The target was a BIG2 domain-containing protein from Prevotella, of which the sequence used here may represent a single domain. Its binding site was made mostly of β-strands and their adjoining loops, offering both backbone groups for hydrogen bonding and nonpolar side chains for packing.

Target sequence: MVGKSERVSIQSGRFPYKAEVVDKNVVEMSVKDATITIKVLKEGRTDVNVTDKVGAKGYIAVMVSK

The binder was an antibody Fv, made of a heavy (VH) and a light (VL) variable domain.

Starting design: VH: QVQLVQSGAEVKKPGASVKVSCKASGYTLKVAISHWVRQAPGQGLEWMGRIKPKSGDTKYAPRLQDRVTMTRDTSTSTVYMELSSLRSEDTAVYYCARTYILSEHLHILNMYWGQGTTVTVSS VL: DVVMTQSPLSLPVTLGQPASISCKSSQSLVDSDGDTFLNWFQQRPGQSPRRLIYKTSLRFSGVPDRFSGSGSGTDFTLKISRVEAEDVGVYYCMQETHLPHTFGQGTRLEIK

Co-folded model of the target and the binder:
Amino acid sequence: MVGKSERVSIQSGRFPYKAEVVDKNVVEMSVKDATITIKVLKEGRTDVNVTDKVGAKGYIAVMVSK
Amino acid sequence: QVQLVQSGAEVKKPGASVKVSCKASGYTLKVAISHWVRQAPGQGLEWMGRIKPKSGDTKYAPRLQDRVTMTRDTSTSTVYMELSSLRSEDTAVYYCARTYILSEHLHILNMYWGQGTTVTVSS
Amino acid sequence: DVVMTQSPLSLPVTLGQPASISCKSSQSLVDSDGDTFLNWFQQRPGQSPRRLIYKTSLRFSGVPDRFSGSGSGTDFTLKISRVEAEDVGVYYCMQETHLPHTFGQGTRLEIK
Repeated sequence: MVGKSERVSIQSGRFPYKAEVVDKNVVEMSVKDATITIKVLKEGRTDVNVTDKVGAKGYIAVMVSK
Repeated sequence: QVQLVQSGAEVKKPGASVKVSCKASGYTLKVAISHWVRQAPGQGLEWMGRIKPKSGDTKYAPRLQDRVTMTRDTSTSTVYMELSSLRSEDTAVYYCARTYILSEHLHILNMYWGQGTTVTVSS
Repeated sequence: DVVMTQSPLSLPVTLGQPASISCKSSQSLVDSDGDTFLNWFQQRPGQSPRRLIYKTSLRFSGVPDRFSGSGSGTDFTLKISRVEAEDVGVYYCMQETHLPHTFGQGTRLEIK
């Protein structure tokens, strides 16, 4: 629920990763080593832009439901 | 960006087995569910089963459960689907797909598919 | 197994016009928590499928808002408000409420 955090391990790819939440009102996200911590802030949807150490880009589409 | 890369096409005789691999490249999240779906020529999609790569927990479609085995290698981010006692009706393109469910209230909407692996079963 | 029945199976549409695809299930797709796990997939010619709609009406990442899903219980609809050339392909509904998960037989959308 709101305020709850989930931890997710990155399994492969070119570490380190950077993550930038597009709508910071929906979730708060941090990356430390191979672990992503996602804190739920508000119901809604946001993309999270992900960049690996060589600049390769991707995104994660996140949805928070009630 | 995540890519799922599957092993190459296979030609098999009836009664043989096939093992198809599906490896994630780029980053991947360990909290994932890997599905296998097949598509016979000119036909629709059939769900075969899924594996949770972290735990190894599996669920199979009942009509295949006696012949299908799904496994994983967590060190290489690879999942496998093995289908035994092959028949001509097993001729299909086999797809792996990956989804993510983090919790009841937090979802990752991305879904990724492999390129497909053609398996042909002929005498 | 839950049978998913799509109609029409072939859908020729004029570019820019709306399209509608029906999907009916042989059993209710509402689970014990009240969730309805009805999905829609698109398979473009020569490509792997991709998920368009999740849980009846939720669009997946990168899916244009001209795609919408609706329905309840056993009766579901995918709508495309304005068909574009890139929308050509086969559309499948799929239920994830019951095991095994099952797909509809597919609806081929073509531009006429």

Nothing was measured in a laboratory: the structures and the verdict on each change were computed predictions. Residues are numbered sequentially along each chain, not by an antibody scheme, and binder residues are marked VH or VL.

In the starting model, CDR-H1 paired its backbone with target S9, Q11 and G13, while CDR-H3 did the same with target A61, M63 and S65. CDR-L2 lay against target R45, Y59 and M63. Each variant was built on the current lead, initially the starting design, and compared with it.

The first variant carried VH P53F in CDR-H2, where the proline had no steady contact with the target. The modelled interaction got stronger, and the change was kept. The phenylalanine packed against target Q11, and VH T28 gained a backbone hydrogen bond with target S12. Meanwhile VH G26 lost its bond to that serine, and VH Y27 lost contact with target V50. The larger ring probably helped by covering surface that proline could not reach.

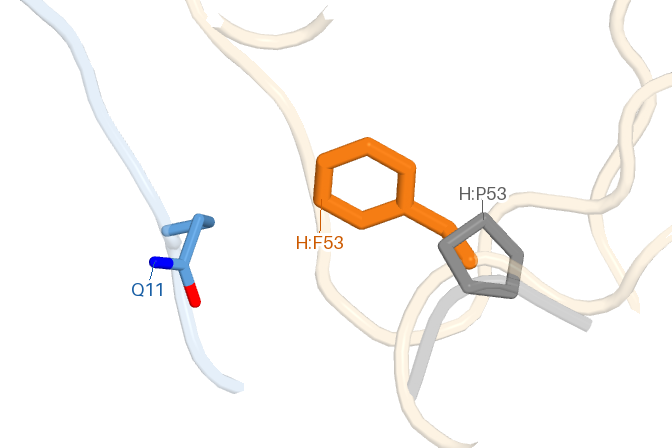
VH P53F is shown beside target Q11, with the old side chain in gray, the new one in orange and the target in blue. In every panel, a dashed line is a polar contact in that particular model; a bond that most other predictions lack is treated as absent in the text.

VH L109I altered a CDR-H3 leucine that paired its backbone with target A61 and rested against target M63. This variant underperformed badly in silico and was set aside. No reliable bound arrangement was predicted, so its contacts could not be described. Isoleucine matches leucine in size but branches at the β-carbon, which suggests that shape mattered here.

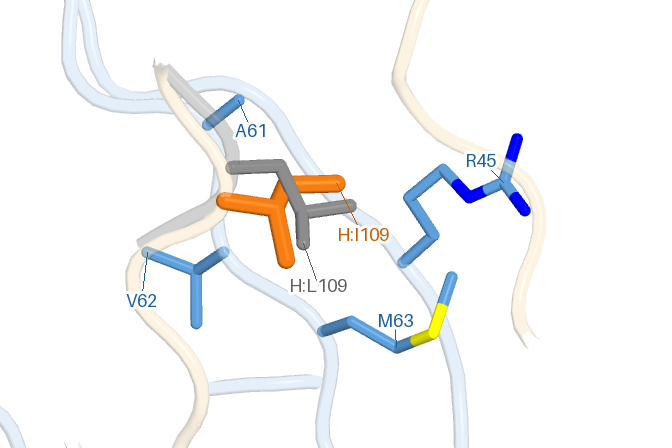
VH L109I is shown with target R45, A61, V62 and M63.

VH L109V put a smaller side chain at the same position, next to target A61 and M63. The modelled interaction became much weaker, and leucine stayed. Again the binder could not be placed with confidence. Valine is also β-branched, and it may have lacked the reach to pack as leucine did.

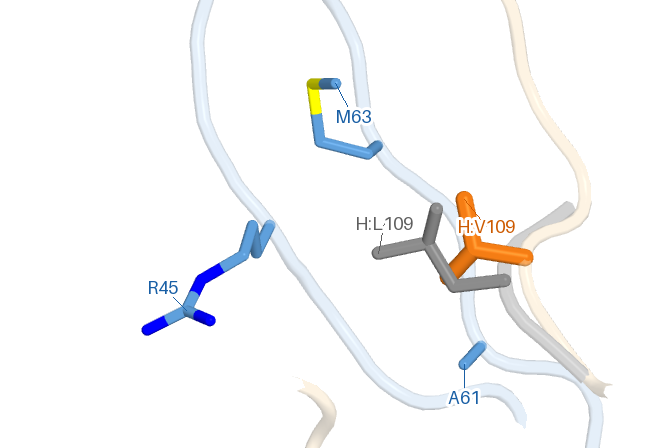
VH L109V appears with target R45, A61 and M63.

In CDR-L2, VL F60Q replaced a phenylalanine that made no consistent target contact. The variant outperformed the current lead in silico and took its place. The glutamine only grazed target R45, and VL S61 lost its hydrogen bond to target Y59. A polar side chain may suit the neighborhood of an arginine, but the contacts did not explain the gain.

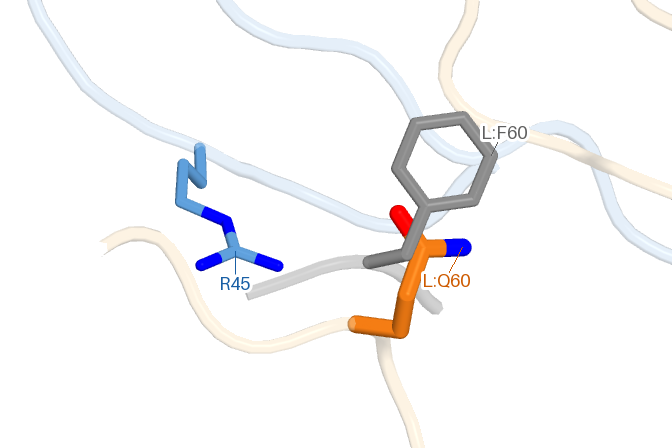
VL F60Q is drawn next to target R45.

VH N110Q lengthened a CDR-H3 asparagine that hydrogen-bonded to the backbone of target Y59 and A61 and packed against target I60. The result was a much weaker modelled interaction, so the change was dropped. Glutamine kept those contacts and added packing on target A61, but VH T28 lost its backbone bond with target S12 and VH L29 lost contact with target I10. Fitting the extra methylene may have shifted the binder at the expense of CDR-H1.

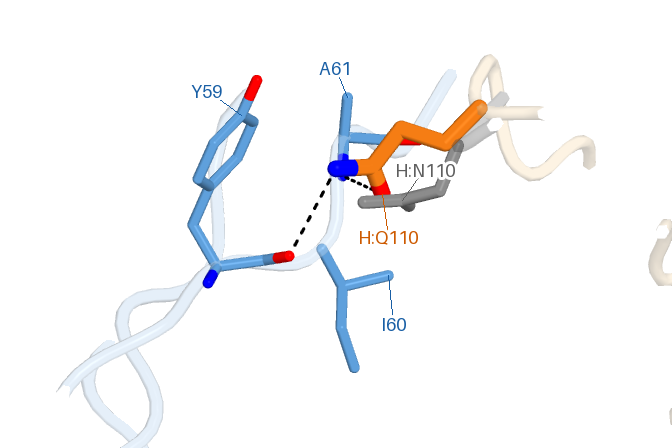
VH N110Q is shown with target Y59, I60 and A61.

VH H107W changed a CDR-H3 histidine that paired its backbone with target M63, packed against that residue and hydrogen-bonded to target S65. In silico it underperformed by a wide margin and was not kept. Tryptophan preserved the contacts with target M63 but not the bond to target S65. Nearby, VH H105 lost a hydrogen bond to the backbone of target S65 and its packing on target K66. The bulkier ring seemingly disturbed a small polar network.

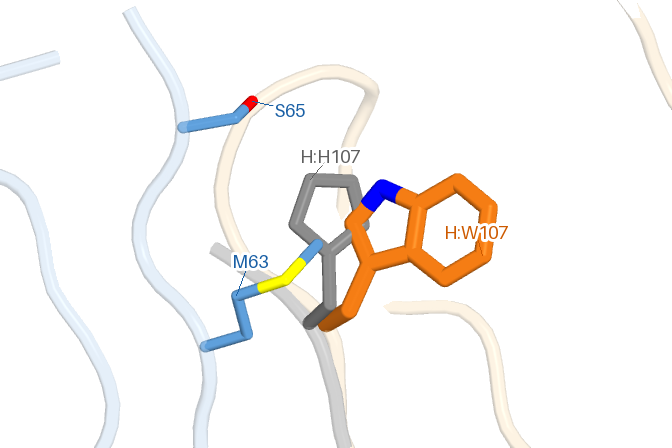
VH H107W appears beside target M63 and S65.

The neighboring change, VH L106F, replaced a leucine that lay against target E6, I38 and V40. The modelled interaction weakened sharply, and the current lead stood. Phenylalanine still touched target E6 and I38 but traded target V40 for V62. Elsewhere, VH Y27 gained packing on target V50 and VH N110 on target A61. Despite these additions, the flat ring probably fitted this patch less well than leucine.

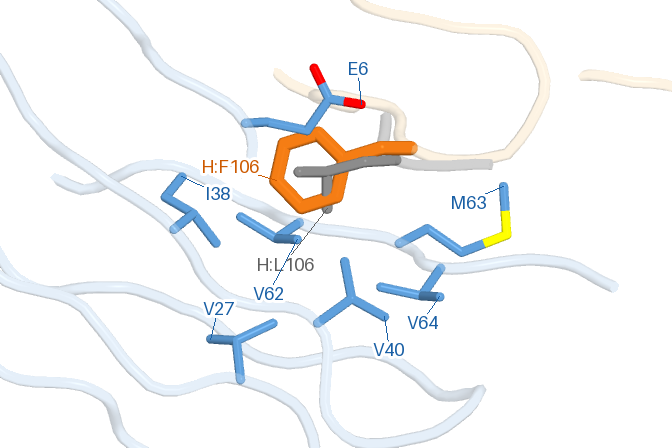
VH L106F is shown among target residues including E6, I38, V40 and V62.

VH L109W placed a large aromatic group where the leucine of the current lead paired with the backbone of target A61 and packed on target A61 and M63. The variant underperformed heavily in silico and was discarded. It gave no trustworthy model of the complex. With smaller, equal-sized and larger replacements all faring poorly, the position appeared to need the particular shape of leucine.

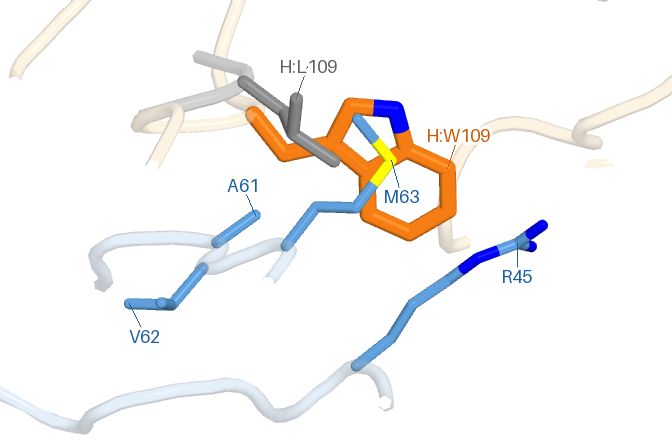
VH L109W is drawn with target R45, A61, V62 and M63.

Earlier in CDR-H3, VH L102I changed a leucine that packed against target V8. The modelled interaction got weaker, though less severely than with the preceding CDR-H3 changes, and leucine was retained. Isoleucine touched both target E6 and V8, so lost contacts did not account for the result. Its β-branch may have suited the loop conformation less well.

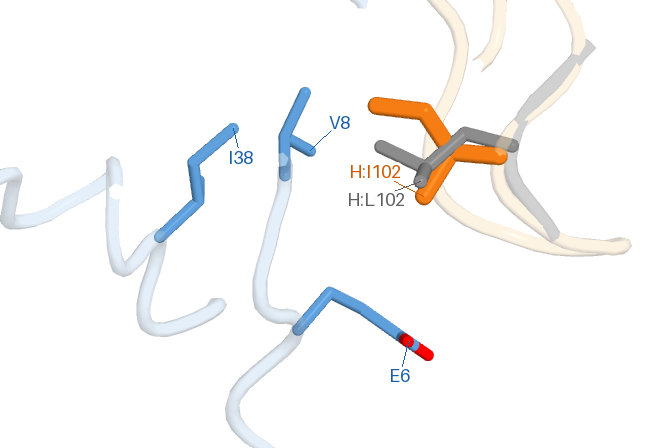
VH L102I is shown with target E6, V8 and I38.

VH V31I enlarged a CDR-H1 valine that only brushed target V8. The modelled interaction was essentially unchanged, and the change was not carried forward. Isoleucine packed more fully against target V8, but that extra contact apparently brought no net benefit.

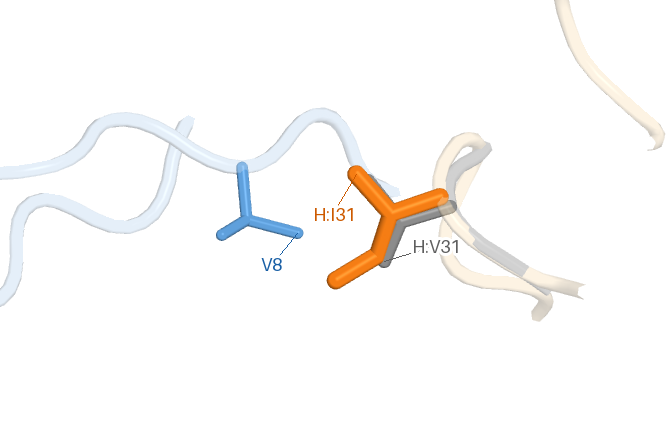
VH V31I appears next to target V8.

VH H107I substituted an aliphatic side chain for the histidine that contacted target M63 and S65. This variant greatly underperformed the current lead in silico and was rejected. Isoleucine retained only the backbone pairing with target M63. Backbone hydrogen bonds from VH T28 to target S12 and from VH E104 to target S65 also disappeared. Both replacements of this histidine lost its bond to target S65, pointing to that bond as a likely part of its value.

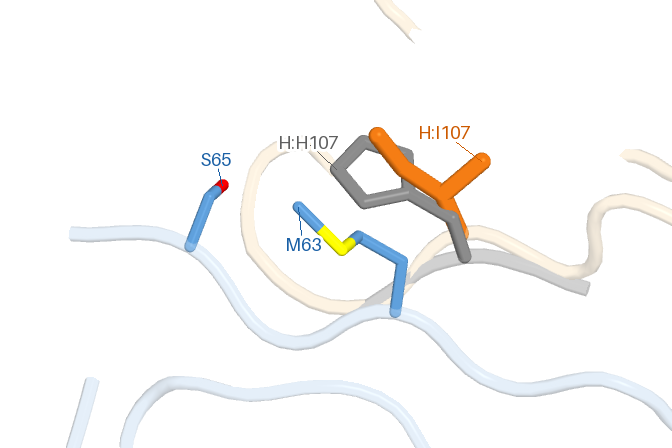
VH H107I is shown with target M63 and S65.

In CDR-H1, VH L29F replaced a leucine nestled against target V8 and I10. The modelled interaction became far weaker, so leucine remained. Phenylalanine kept both contacts and also reached target I36 and I60, while the surrounding interface rearranged. The gains included hydrogen bonds from VH G26 to target S12 and from VH T74 to target Q11. The losses included those from VH Q1 to target K57 and from VH S77 to target S12. The ring may have fitted only by displacing its neighbors.

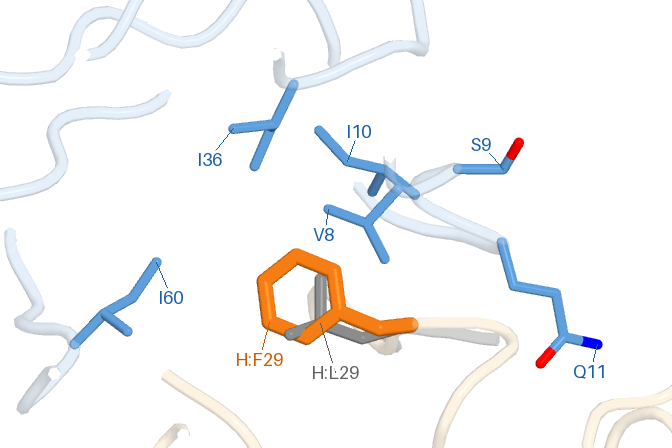
VH L29F is drawn among target residues including V8, I10, I36 and I60.

VH N110E introduced an acid in place of the asparagine that bonded to the backbone of target Y59 and A61 and touched target I60. It underperformed markedly in silico and was not adopted. Glutamate kept the contacts with target I60 and A61 but lost the bond to target Y59. Among other shifts, VH T28 again lost its bond with target S12, and VL R59 came close to the like-charged target R45. A carboxylate cannot donate hydrogen bonds as an amide does, but since glutamine also fared poorly, extra length was the likelier shared problem.

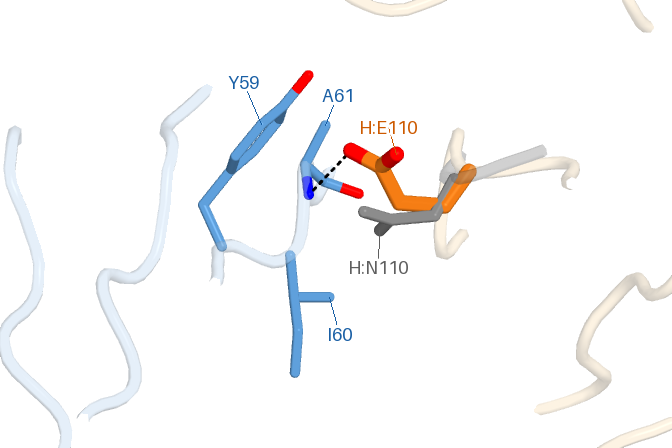
VH N110E appears with target Y59, I60 and A61.

VH L29W exchanged the leucine on target V8 and I10 for tryptophan. A much weaker modelled interaction followed, leaving the current lead in place. Like phenylalanine, tryptophan held those contacts and extended to target I36 and I60, and this time VH Y27 lost its hydrogen bond to the backbone of target Y59. Both aromatic variants touched more of the target yet did worse, which was consistent with crowding.

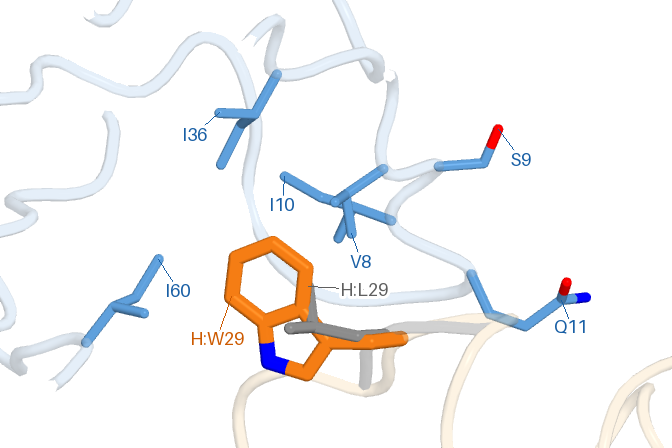
VH L29W is shown among target residues including V8, I10, I36 and I60.

VH K30S shortened a CDR-H1 lysine that paired its backbone with target S9 and packed against target S9 and Q11. The modelled interaction grew stronger, and this variant became the current lead. Serine kept those contacts and added a hydrogen bond to the backbone of target S9, while VH V31 now packed on target V8. The short hydroxyl side chain probably let the loop settle more closely against the target strand.

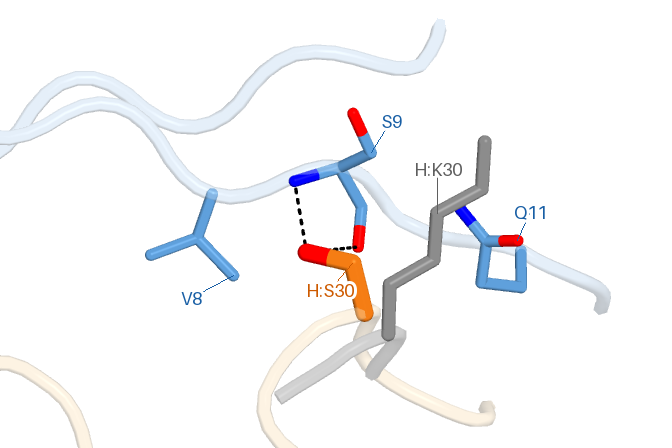
VH K30S is drawn with target V8, S9 and Q11.

The best design of the series combined VH K30S/P53F with VL F60Q. It far outperformed the starting design in silico, and its interface was predicted with confidence.

Final design: VH: QVQLVQSGAEVKKPGASVKVSCKASGYTLSVAISHWVRQAPGQGLEWMGRIKFKSGDTKYAPRLQDRVTMTRDTSTSTVYMELSSLRSEDTAVYYCARTYILSEHLHILNMYWGQGTTVTVSS VL: DVVMTQSPLSLPVTLGQPASISCKSSQSLVDSDGDTFLNWFQQRPGQSPRRLIYKTSLRQSGVPDRFSGSGSGTDFTLKISRVEAEDVGVYYCMQETHLPHTFGQGTRLEIK

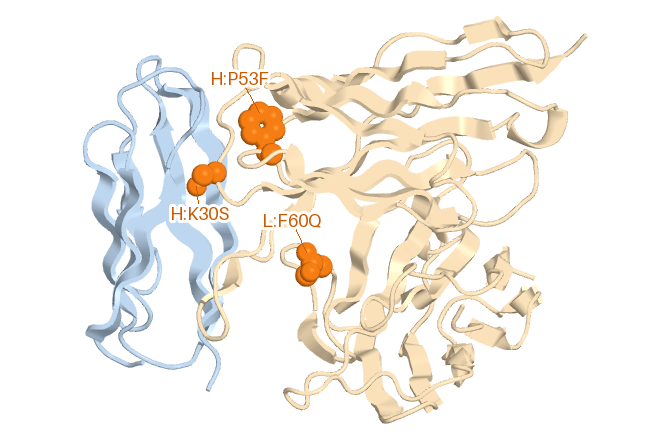
The whole final complex is shown with the target in pale blue, the binder in pale orange and the side chains that differ from the start as orange spheres.

Taken together, the predictions favored a binder that paired its backbone with two stretches of the target, CDR-H1 along target S9 to S12 and CDR-H3 along target A61 to S65. In CDR-H3 they favored leucine at VH 106 against target I38 and V40, at VH 109 against target M63 and, less strictly, at VH 102 against target V8. The polar positions did best with histidine at VH 107, bonding to target S65, and the short amide of asparagine at VH 110, bonding to the backbone of target Y59 and A61. In CDR-H1, the preferred residues were leucine at VH 29 and a small hydrogen-bonding serine at VH 30, while VH 31 accepted valine or isoleucine. At the margins, the predictions favored phenylalanine at VH 53 over target Q11 and, for unclear reasons, glutamine at VL 60.

They argued against aromatic rings at VH 29, 106 and 109, β-branched residues at VH 102 and 109, longer side chains at VH 110, and replacements at VH 107 that gave up its hydrogen bond. On this target, a side chain of fitting shape that left the surrounding hydrogen bonds intact appeared to count for more than one that simply touched more residues.